The starting design was a nanobody modelled against methylated-DNA--[protein]-cysteine S-methyltransferase, a DNA repair protein.

Target sequence: MDSNKSFNQQCYDLLREIPKGKVVTYADIAHQLGGKAYQAVGNAMAKNPDVIVVPCHRVVNSNGLIGKYALGTDKKIALLLEEGIEINTDTENAKIINLDKQRHIF

Starting nanobody, numbered sequentially rather than by an antibody scheme: QVQLQESGGGLVQAGGSLRLSCAASGNISSILYTGWYRQAPGKEREFVAGIFDGTPNYADSVKGRFTISRDNAKNTVYLQMNSLKPEDTAVYYCAAFLTGSVRQYWGQGTQVTVSS

This is the structural model for those sequences.
Amino acid sequence: MDSNKSFNQQCYDLLREIPKGKVVTYADIAHQLGGKAYQAVGNAMAKNPDVIVVPCHRVVNSNGLIGKYALGTDKKIALLLEEGIEINTDTENAKIINLDKQRHIF
Amino acid sequence: QVQLQESGGGLVQAGGSLRLSCAASGNISSILYTGWYRQAPGKEREFVAGIFDGTPNYADSVKGRFTISRDNAKNTVYLQMNSLKPEDTAVYYCAAFLTGSVRQYWGQGTQVTVSS
């Protein structure tokens, strides 16, 4: 871990590793940083200064629910659909189909 | 609510080309994303190409051969399919995703058959 980087910068660096068409969970990011700071990861996503370059739309909840996004949940879903992610949109809460199949492993 | 109508499918020899159309009607100003999917017999439906905010994306198996585009004047999204292979044989579906929605809307599908 680079001690000169903020926690938020470390989160954003991990996000840049997630390939198009794959997702991770907030817990995956927290665990990769050596902790269980799930809320701090969520706060980092909300403060993302460059949502085009730093792909926070590729971070979802551990139960597969899409979750919030700085530009709106509908845009998060559209971005993921365009990337080929399989999402169940038949309910009021969109959910990743077969999360493990579409999951990036750090 | 939107309605989607695919057209342009048919029979073509390997190496040939087809252009599929997805004409949208209804609340078209709400469309954020339009995508093309395909389902071959006995297989799961798979992503082919999509367009969001003018930016296209493609499945690896079609990259360089297929092009998605949008004609705003006609409210139509196209899939230009070049260098077709027998493996491209499938029913092709258009789908749209709308702002403020959690549901995709689907067309009925159009058959593409590529003979060797």
């Amino acid at each position: 871990m680079d001690s000169n980087k903020s926690f938020n910068q470390q989160c954003y660096d991990l996000l840049r590793e997630i390939p198009k068409g794959k997702v991770v969970t907030y817990a995956d990011i927290a665990h990769q940083l050596g902790g269980k700071a799930y809320q701090a990861v969520g706060n980092a996503m909300a403060k993302n200064p460059d949502v085009i370059v730093v792909p926070c739309h590729r971070v979802v909840n551990s139960n597969g629910l899409i979750g919030k996004y700085a530009l709106g949940t509908d845009k998060k879903i559209a971005l993921l659909l365009e990337e080929g992610i399989e999402i169940n949109t038949d309910t009021e809460n969109a959910k990743i189909i077969n999360l493990d199949k579409q999951r990036h492993i750090f | 609510q939107v309605q989607l109508q695919e057209s342009g499918g048919g029979l073509v020899q390997a190496g040939g080309s087809l252009r599929l159309s997805c004409a949208a009607s209804g609340n078209i100003s709400s469309i954020l994303y339009t995508g093309w999917y395909r389902q071959a017999p006995g297989k799961e439906r798979e992503f082919v190409a999509g367009i969001f905010d003018g930016t296209p994306n493609y499945a690896d198996s079609v990259k360089g051969r297929f092009t998605i585009s949008r004609d705003n004047a006609k409210n139509t999204v196209y899939l230009q399919m070049n260098s077709l292979k027998p493996e491209d044989t499938a029913v092709y579906y258009c789908a749209a995703f709308l702002t403020g929605s959690v549901r995709q809307y689907w067309g009925q599908g159009t058959q593409v058959t590529v003979s060797s």

All structures were computed, so every binding effect described here is a prediction, not a measurement.

The nanobody lay across a target helix running from Asp74 to Glu82. Its Leu32 and Tyr33 (CDR1), Phe52 (CDR2) and Phe97 (CDR3) gathered around the target's Ala78. At one end, CDR3 hydrogen-bonded to Asp74; at the other, Asn57 of CDR2 engaged Glu82 and the target's loop residue Lys20.

## Candidate 1: Tyr33Asp

Tyr33Asp lowered the predicted affinity relative to the starting design. The CDR1 tyrosine had rested against the target's Ala78, Leu81 and Glu82 and hydrogen-bonded to the Leu81 backbone. With aspartate, no reliable pose emerged, probably because a short acid cannot cover this nonpolar patch and would repel Glu82.

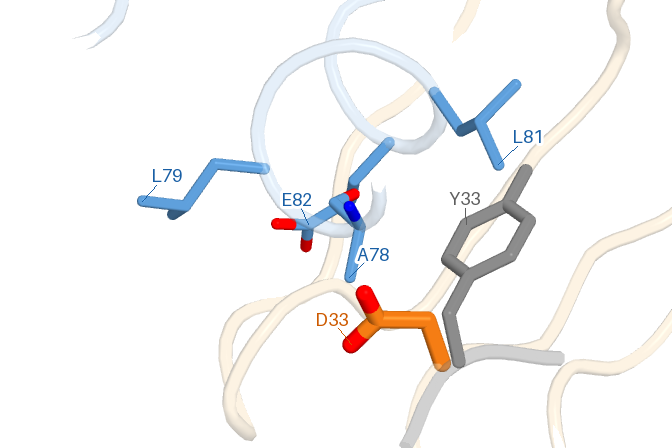
Tyr33Asp overlaid on the earlier pose near Ala78, Leu81 and Glu82, with the old side chain gray, the new one orange and target residues blue. The close-ups each come from a single predicted structure, whose polar contacts are dashed; the text counts only contacts that most of the models share.

## Candidate 2: Gly50Ser

Following Gly50Ser, the modelled complex was less stable. This CDR2 glycine had only grazed the target's Glu82, yet the serine variant could not be placed with confidence. There may have been little room for a side chain.

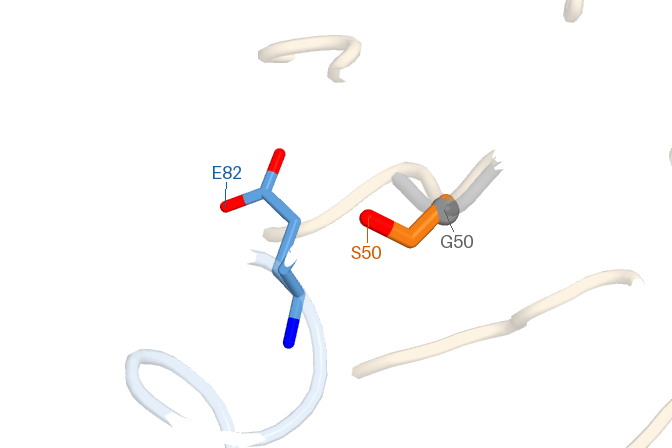
Gly50Ser overlaid on the earlier pose beside the target's Glu82.

## Candidate 3: Pro56Thr

Modelling Pro56Thr suggested better binding, and it became the working design. In CDR2, proline had brushed the target's Glu82, and threonine brushed both Glu82 and Lys20. Such faint contacts hardly explain the gain; removing proline's backbone constraint may have helped the loop settle.

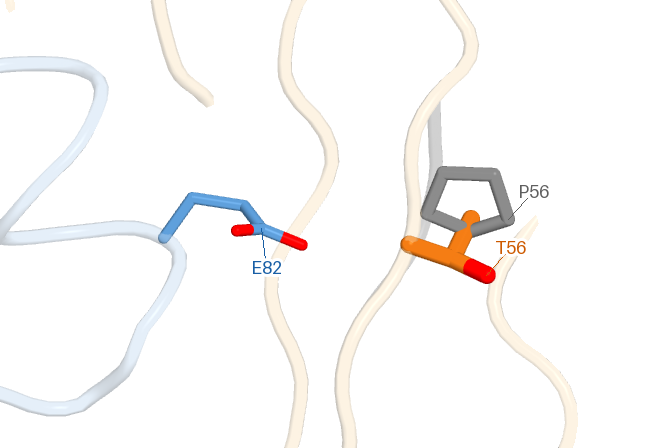
Pro56Thr beside the target's Glu82.

## Candidate 4: Asn57Asp and Phe97Ile

One would expect the Asn57Asp, Phe97Ile variant to bind far more weakly than the working design. Asn57 had lain against the target's Lys20 and Glu82, hydrogen-bonding with the latter, while Phe97 had covered Asp74, Ile77, Leu81 and Thr89. No dependable pose remained. Either the added charge near Glu82 or the lost ring could have been responsible.

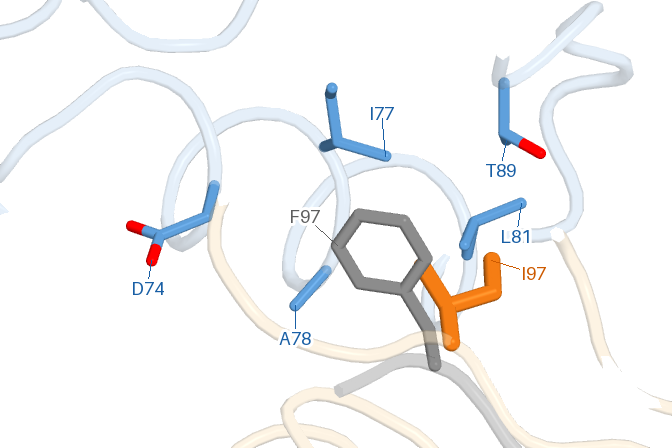
Phe97Ile overlaid on the earlier pose among the target's Asp74, Ile77, Ala78, Leu81 and Thr89.

## Candidate 5: Asp53Glu and Gln104Leu

With Asp53Glu and Gln104Leu, the predicted interaction gained strength, and both were carried forward. Asp53 in CDR2 had lacked a steady partner, whereas the longer glutamate formed a salt bridge with the target's Lys75. Leu104 in CDR3 preserved glutamine's packing against Leu81 and backbone hydrogen bond to Thr89. The binder's Phe97 also gained contact with Ala78, and its Arg103 with Thr89. The salt bridge was a plausible cause, though neither mutation was tested alone.

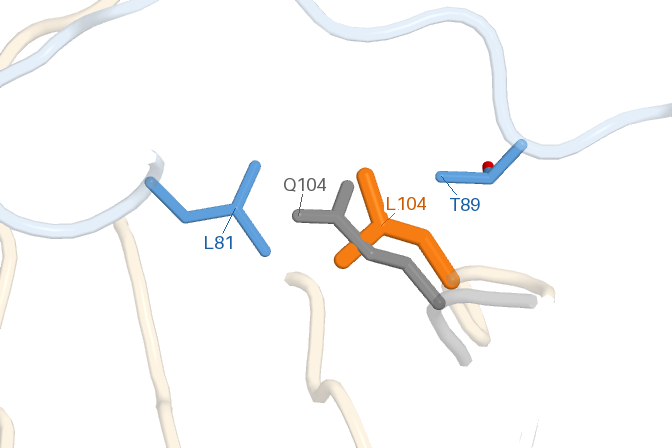
Gln104Leu beside the target's Leu81 and Thr89.

## Candidate 6: Thr99Asn and Leu104Arg

The Thr99Asn, Leu104Arg variant had lower predicted affinity than the working design. In CDR3, asparagine gave up threonine's hydrogen bond to the target's Asp74. Arginine retained leucine's contacts and added a hydrogen bond to the Ile87 backbone. Nearby, the binder's Val102 reached Ile77, but its Arg103 left Thr89. The losses apparently outweighed the gains.

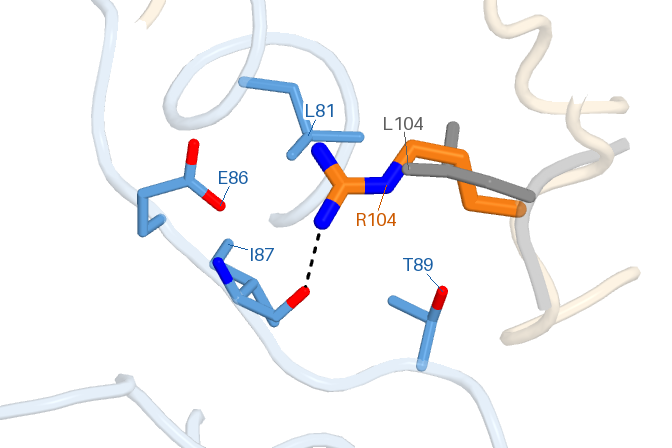
Leu104Arg near the target's Leu81, Glu86, Ile87 and Thr89.

## Candidate 7: Tyr33Ile

Following Tyr33Ile, the computed complex was much less stable, and its pose was uncertain. Isoleucine is nonpolar, but lacks the broad ring and hydroxyl that tyrosine offered the target's Ala78, Leu81 and Glu82. Hydrophobicity alone seemed insufficient.

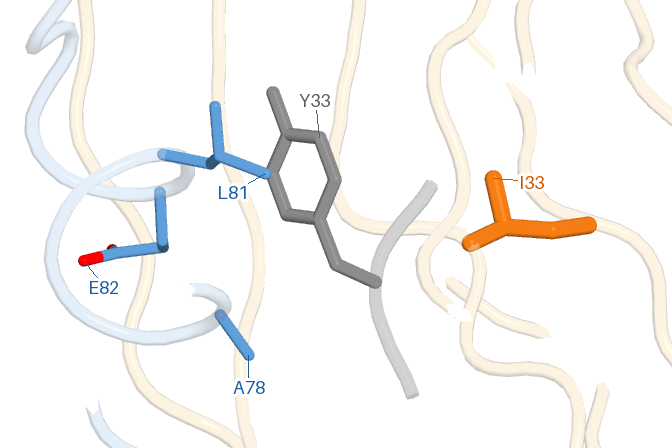
Tyr33Ile beside the target's Ala78, Leu81 and Glu82.

## Candidate 8: Leu32Tyr

Modelling Leu32Tyr suggested much poorer binding. The CDR1 leucine had fitted against the target's Asp74 and Ala78, whereas tyrosine yielded no trustworthy pose. Its long, rigid side chain may have been too bulky so close to the helix.

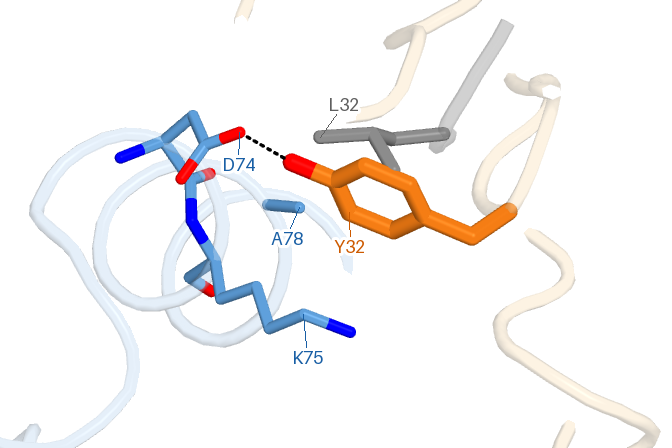
Leu32Tyr near the target's Asp74, Lys75 and Ala78.

## Candidate 9: Thr55Asn

The Thr55Asn variant would be expected to bind about as tightly as the working design, and it was not adopted. The CDR2 threonine had skimmed the target's Lys20 and Glu82, and asparagine skimmed only Glu82. Neither polar side chain made a firm contact.

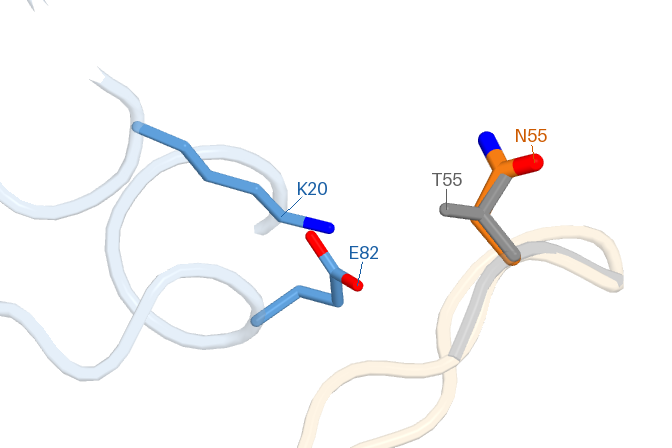
Thr55Asn near the target's Lys20 and Glu82.

## Candidate 10: Tyr33Met and Gly50Glu

With Tyr33Met and Gly50Glu, the predicted interaction lost a great deal of strength, and no convincing pose was found. Flexible methionine replaced the ring that had covered the target's Ala78 and Leu81, while glutamate added bulk and like charge where glycine had adjoined Glu82. Either could have disrupted the fit.

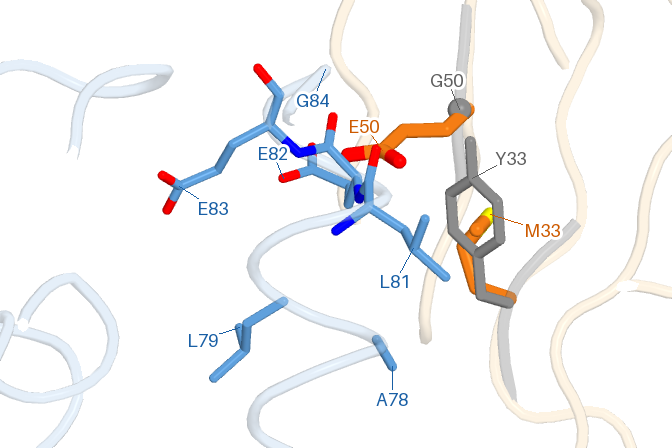
Tyr33Met and Gly50Glu overlaid on the earlier pose near the target's Ala78, Leu81 and Glu82.

## Candidate 11: Asn57Arg

Asn57Arg lowered the predicted affinity sharply. Asparagine had nestled against the target's Lys20 and Glu82, with hydrogen bonds that included the Glu82 and Glu83 backbones. Although arginine might have paired with those glutamates, its pose was unresolved. The site seemed to need a compact amide, and Lys20 may have repelled the positive charge.

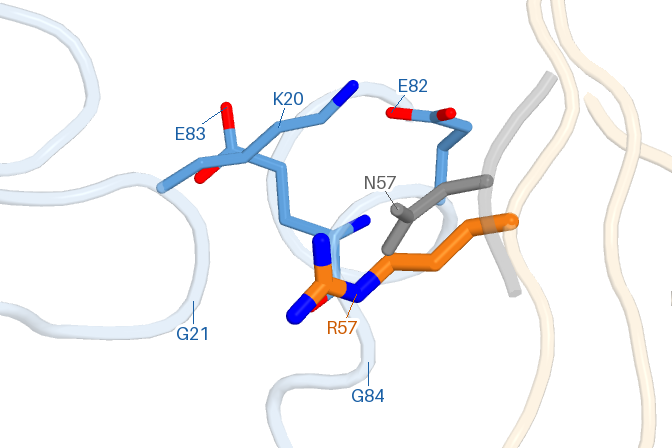
Asn57Arg near the target's Lys20, Glu82 and Glu83.

## Candidate 12: Tyr33Ile and Thr56Tyr

Following Tyr33Ile and Thr56Tyr, the modelled complex was far less stable and had no reliable pose. Thr56 had been only lightly in touch with the target's Lys20 and Glu82. Since Tyr33Ile alone had been very damaging, the result showed only that a ring at position 56 did not compensate.

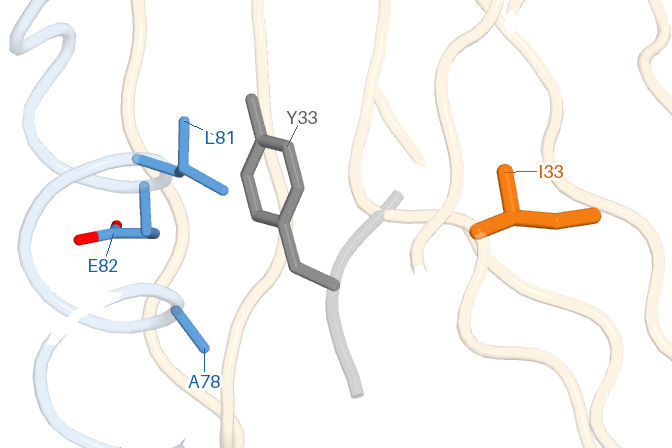
Tyr33Ile overlaid on the earlier pose beside the target's Ala78, Leu81 and Glu82.

## Candidate 13: Phe97Tyr and Leu104Glu

Modelling Phe97Tyr with Leu104Glu suggested poorer binding, in a different pose. Position 97 exchanged the target's Asp74, Ile77, Ala78 and Leu81 for Val51, Ile52, Leu71, Lys75 and Leu79. Position 104 moved from Leu81 and Thr89 to Ile52. Both mutations added polarity near Leu81, which may have disfavored the original arrangement.

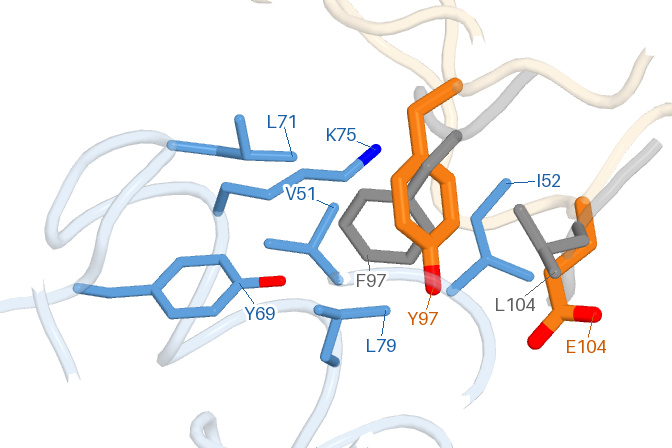
Phe97Tyr and Leu104Glu, with the old binder overlaid on the new pose near the target's Val51, Ile52, Leu71, Lys75 and Leu79.

## Candidate 14: Thr55Ser and Val102Arg

One would expect the Thr55Ser, Val102Arg variant to bind far more tightly, and it became the working design. Serine hydrogen-bonded to the target's Glu82, which threonine had only skimmed. In CDR3, valine had touched Glu92, whereas arginine lay against Thr73 and Asp74, forming a salt bridge with the latter. The binder's Phe97 gained packing on Thr89 and its Thr99 on Asp74, although Arg103 lost Thr89. Securing acids at both ends of the helix probably helped, but the two contributions could not be separated.

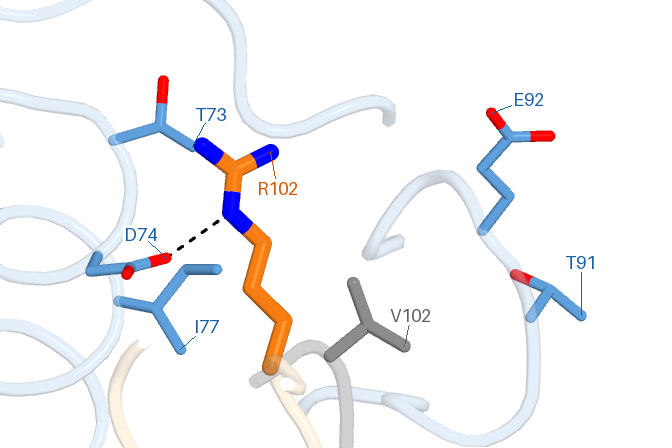
Val102Arg near the target's Thr73, Asp74 and Glu92.

## Candidate 15: Gly50Arg

With Gly50Arg, the predicted interaction was greatly weakened. Unlike glycine, arginine reached the target's Leu79 and formed a salt bridge with Glu82, but the pose shifted. The binder's Tyr33 and Tyr37 gained hydrogen bonds to Glu82, while Leu32 lost Ala78, Tyr33 lost Leu81, and framework Phe47 lost Gly84. The new polar contacts apparently could not make up for the displaced packing.

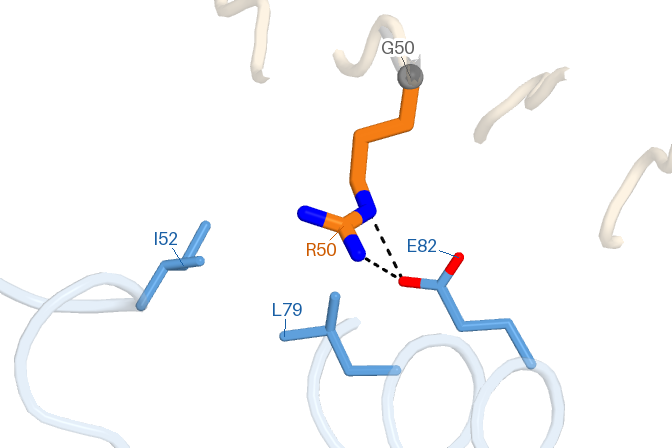
Gly50Arg, with the old binder overlaid on the new pose near the target's Ile52, Leu79 and Glu82.

## Candidate 16: Tyr33Glu

The Tyr33Glu variant had far lower predicted affinity and could not be positioned reliably. Tyrosine had still covered the target's Ala78, Leu81 and Glu82, though by now without its hydrogen bond. This suggested that the ring was the main loss, probably compounded by placing an acid beside Glu82.

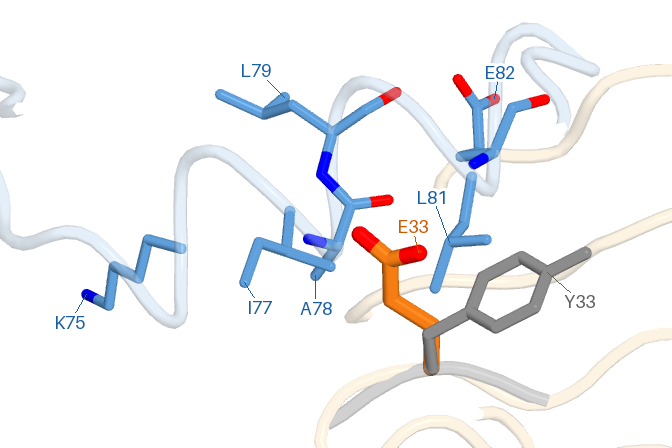
Tyr33Glu overlaid on the earlier pose near the target's Ala78, Leu81 and Glu82.

## Candidate 17: Thr99Ser and Leu104Gln

Following Thr99Ser and Leu104Gln, the modelled complex was about equally stable, and the working design was retained. Serine still touched the target's Asp74 but lost threonine's hydrogen bond. Glutamine kept leucine's contacts with Thr89, packed against Leu81, and added hydrogen bonds to Thr89 and the Ile87 backbone. These changes may have offset each other.

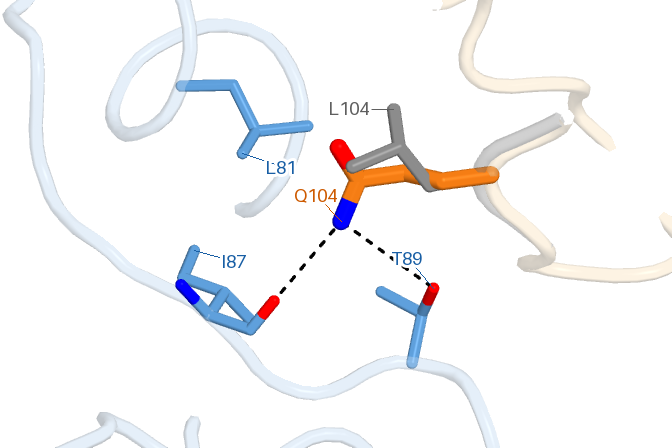
Leu104Gln near the target's Leu81, Ile87 and Thr89.

## The resulting interface

Candidate 14 was the best design overall, combining Asp53Glu, Thr55Ser, Pro56Thr, Val102Arg and Gln104Leu. Its interface was modelled with confidence, and its predicted binding was far better than that of the starting design.

Final sequence: QVQLQESGGGLVQAGGSLRLSCAASGNISSILYTGWYRQAPGKEREFVAGIFEGSTNYADSVKGRFTISRDNAKNTVYLQMNSLKPEDTAVYYCAAFLTGSRRLYWGQGTQVTVSS

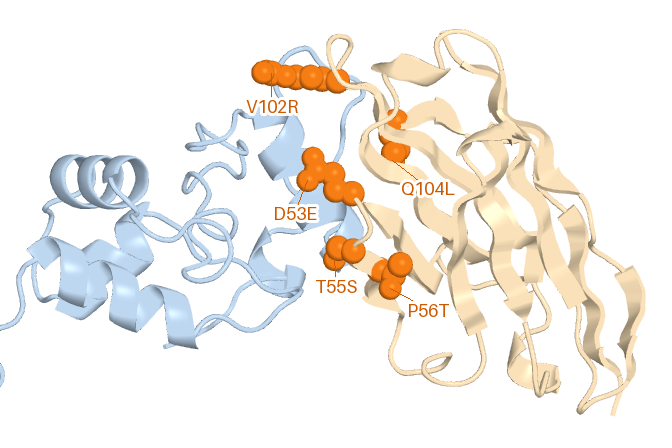
The final complex, with the target pale blue, the binder pale orange and side chains that differ from the start shown as orange spheres.

The predictions favored a close-fitting nonpolar cover over the target's Ile77, Ala78, Leu79 and Leu81, supplied by the binder's Leu32, Tyr33, Phe52 and Phe97. Around it, they favored matched polar partners: Arg102 and the Thr99 hydroxyl for Asp74, the long acid Glu53 for Lys75, and compact Ser55 and Asn57 for Glu82, although several of these were tested only in pairs. Threonine was preferred to proline at binder position 56, while position 104 held Thr89 through its backbone and appeared to accept leucine or glutamine.

The predictions disfavored replacing the Tyr33 ring with acidic or aliphatic side chains, putting a bulky ring at position 32, placing arginine at position 57, or adding any tested side chain at Gly50. New salt bridges accompanied better predicted binding only when the central packing stayed intact.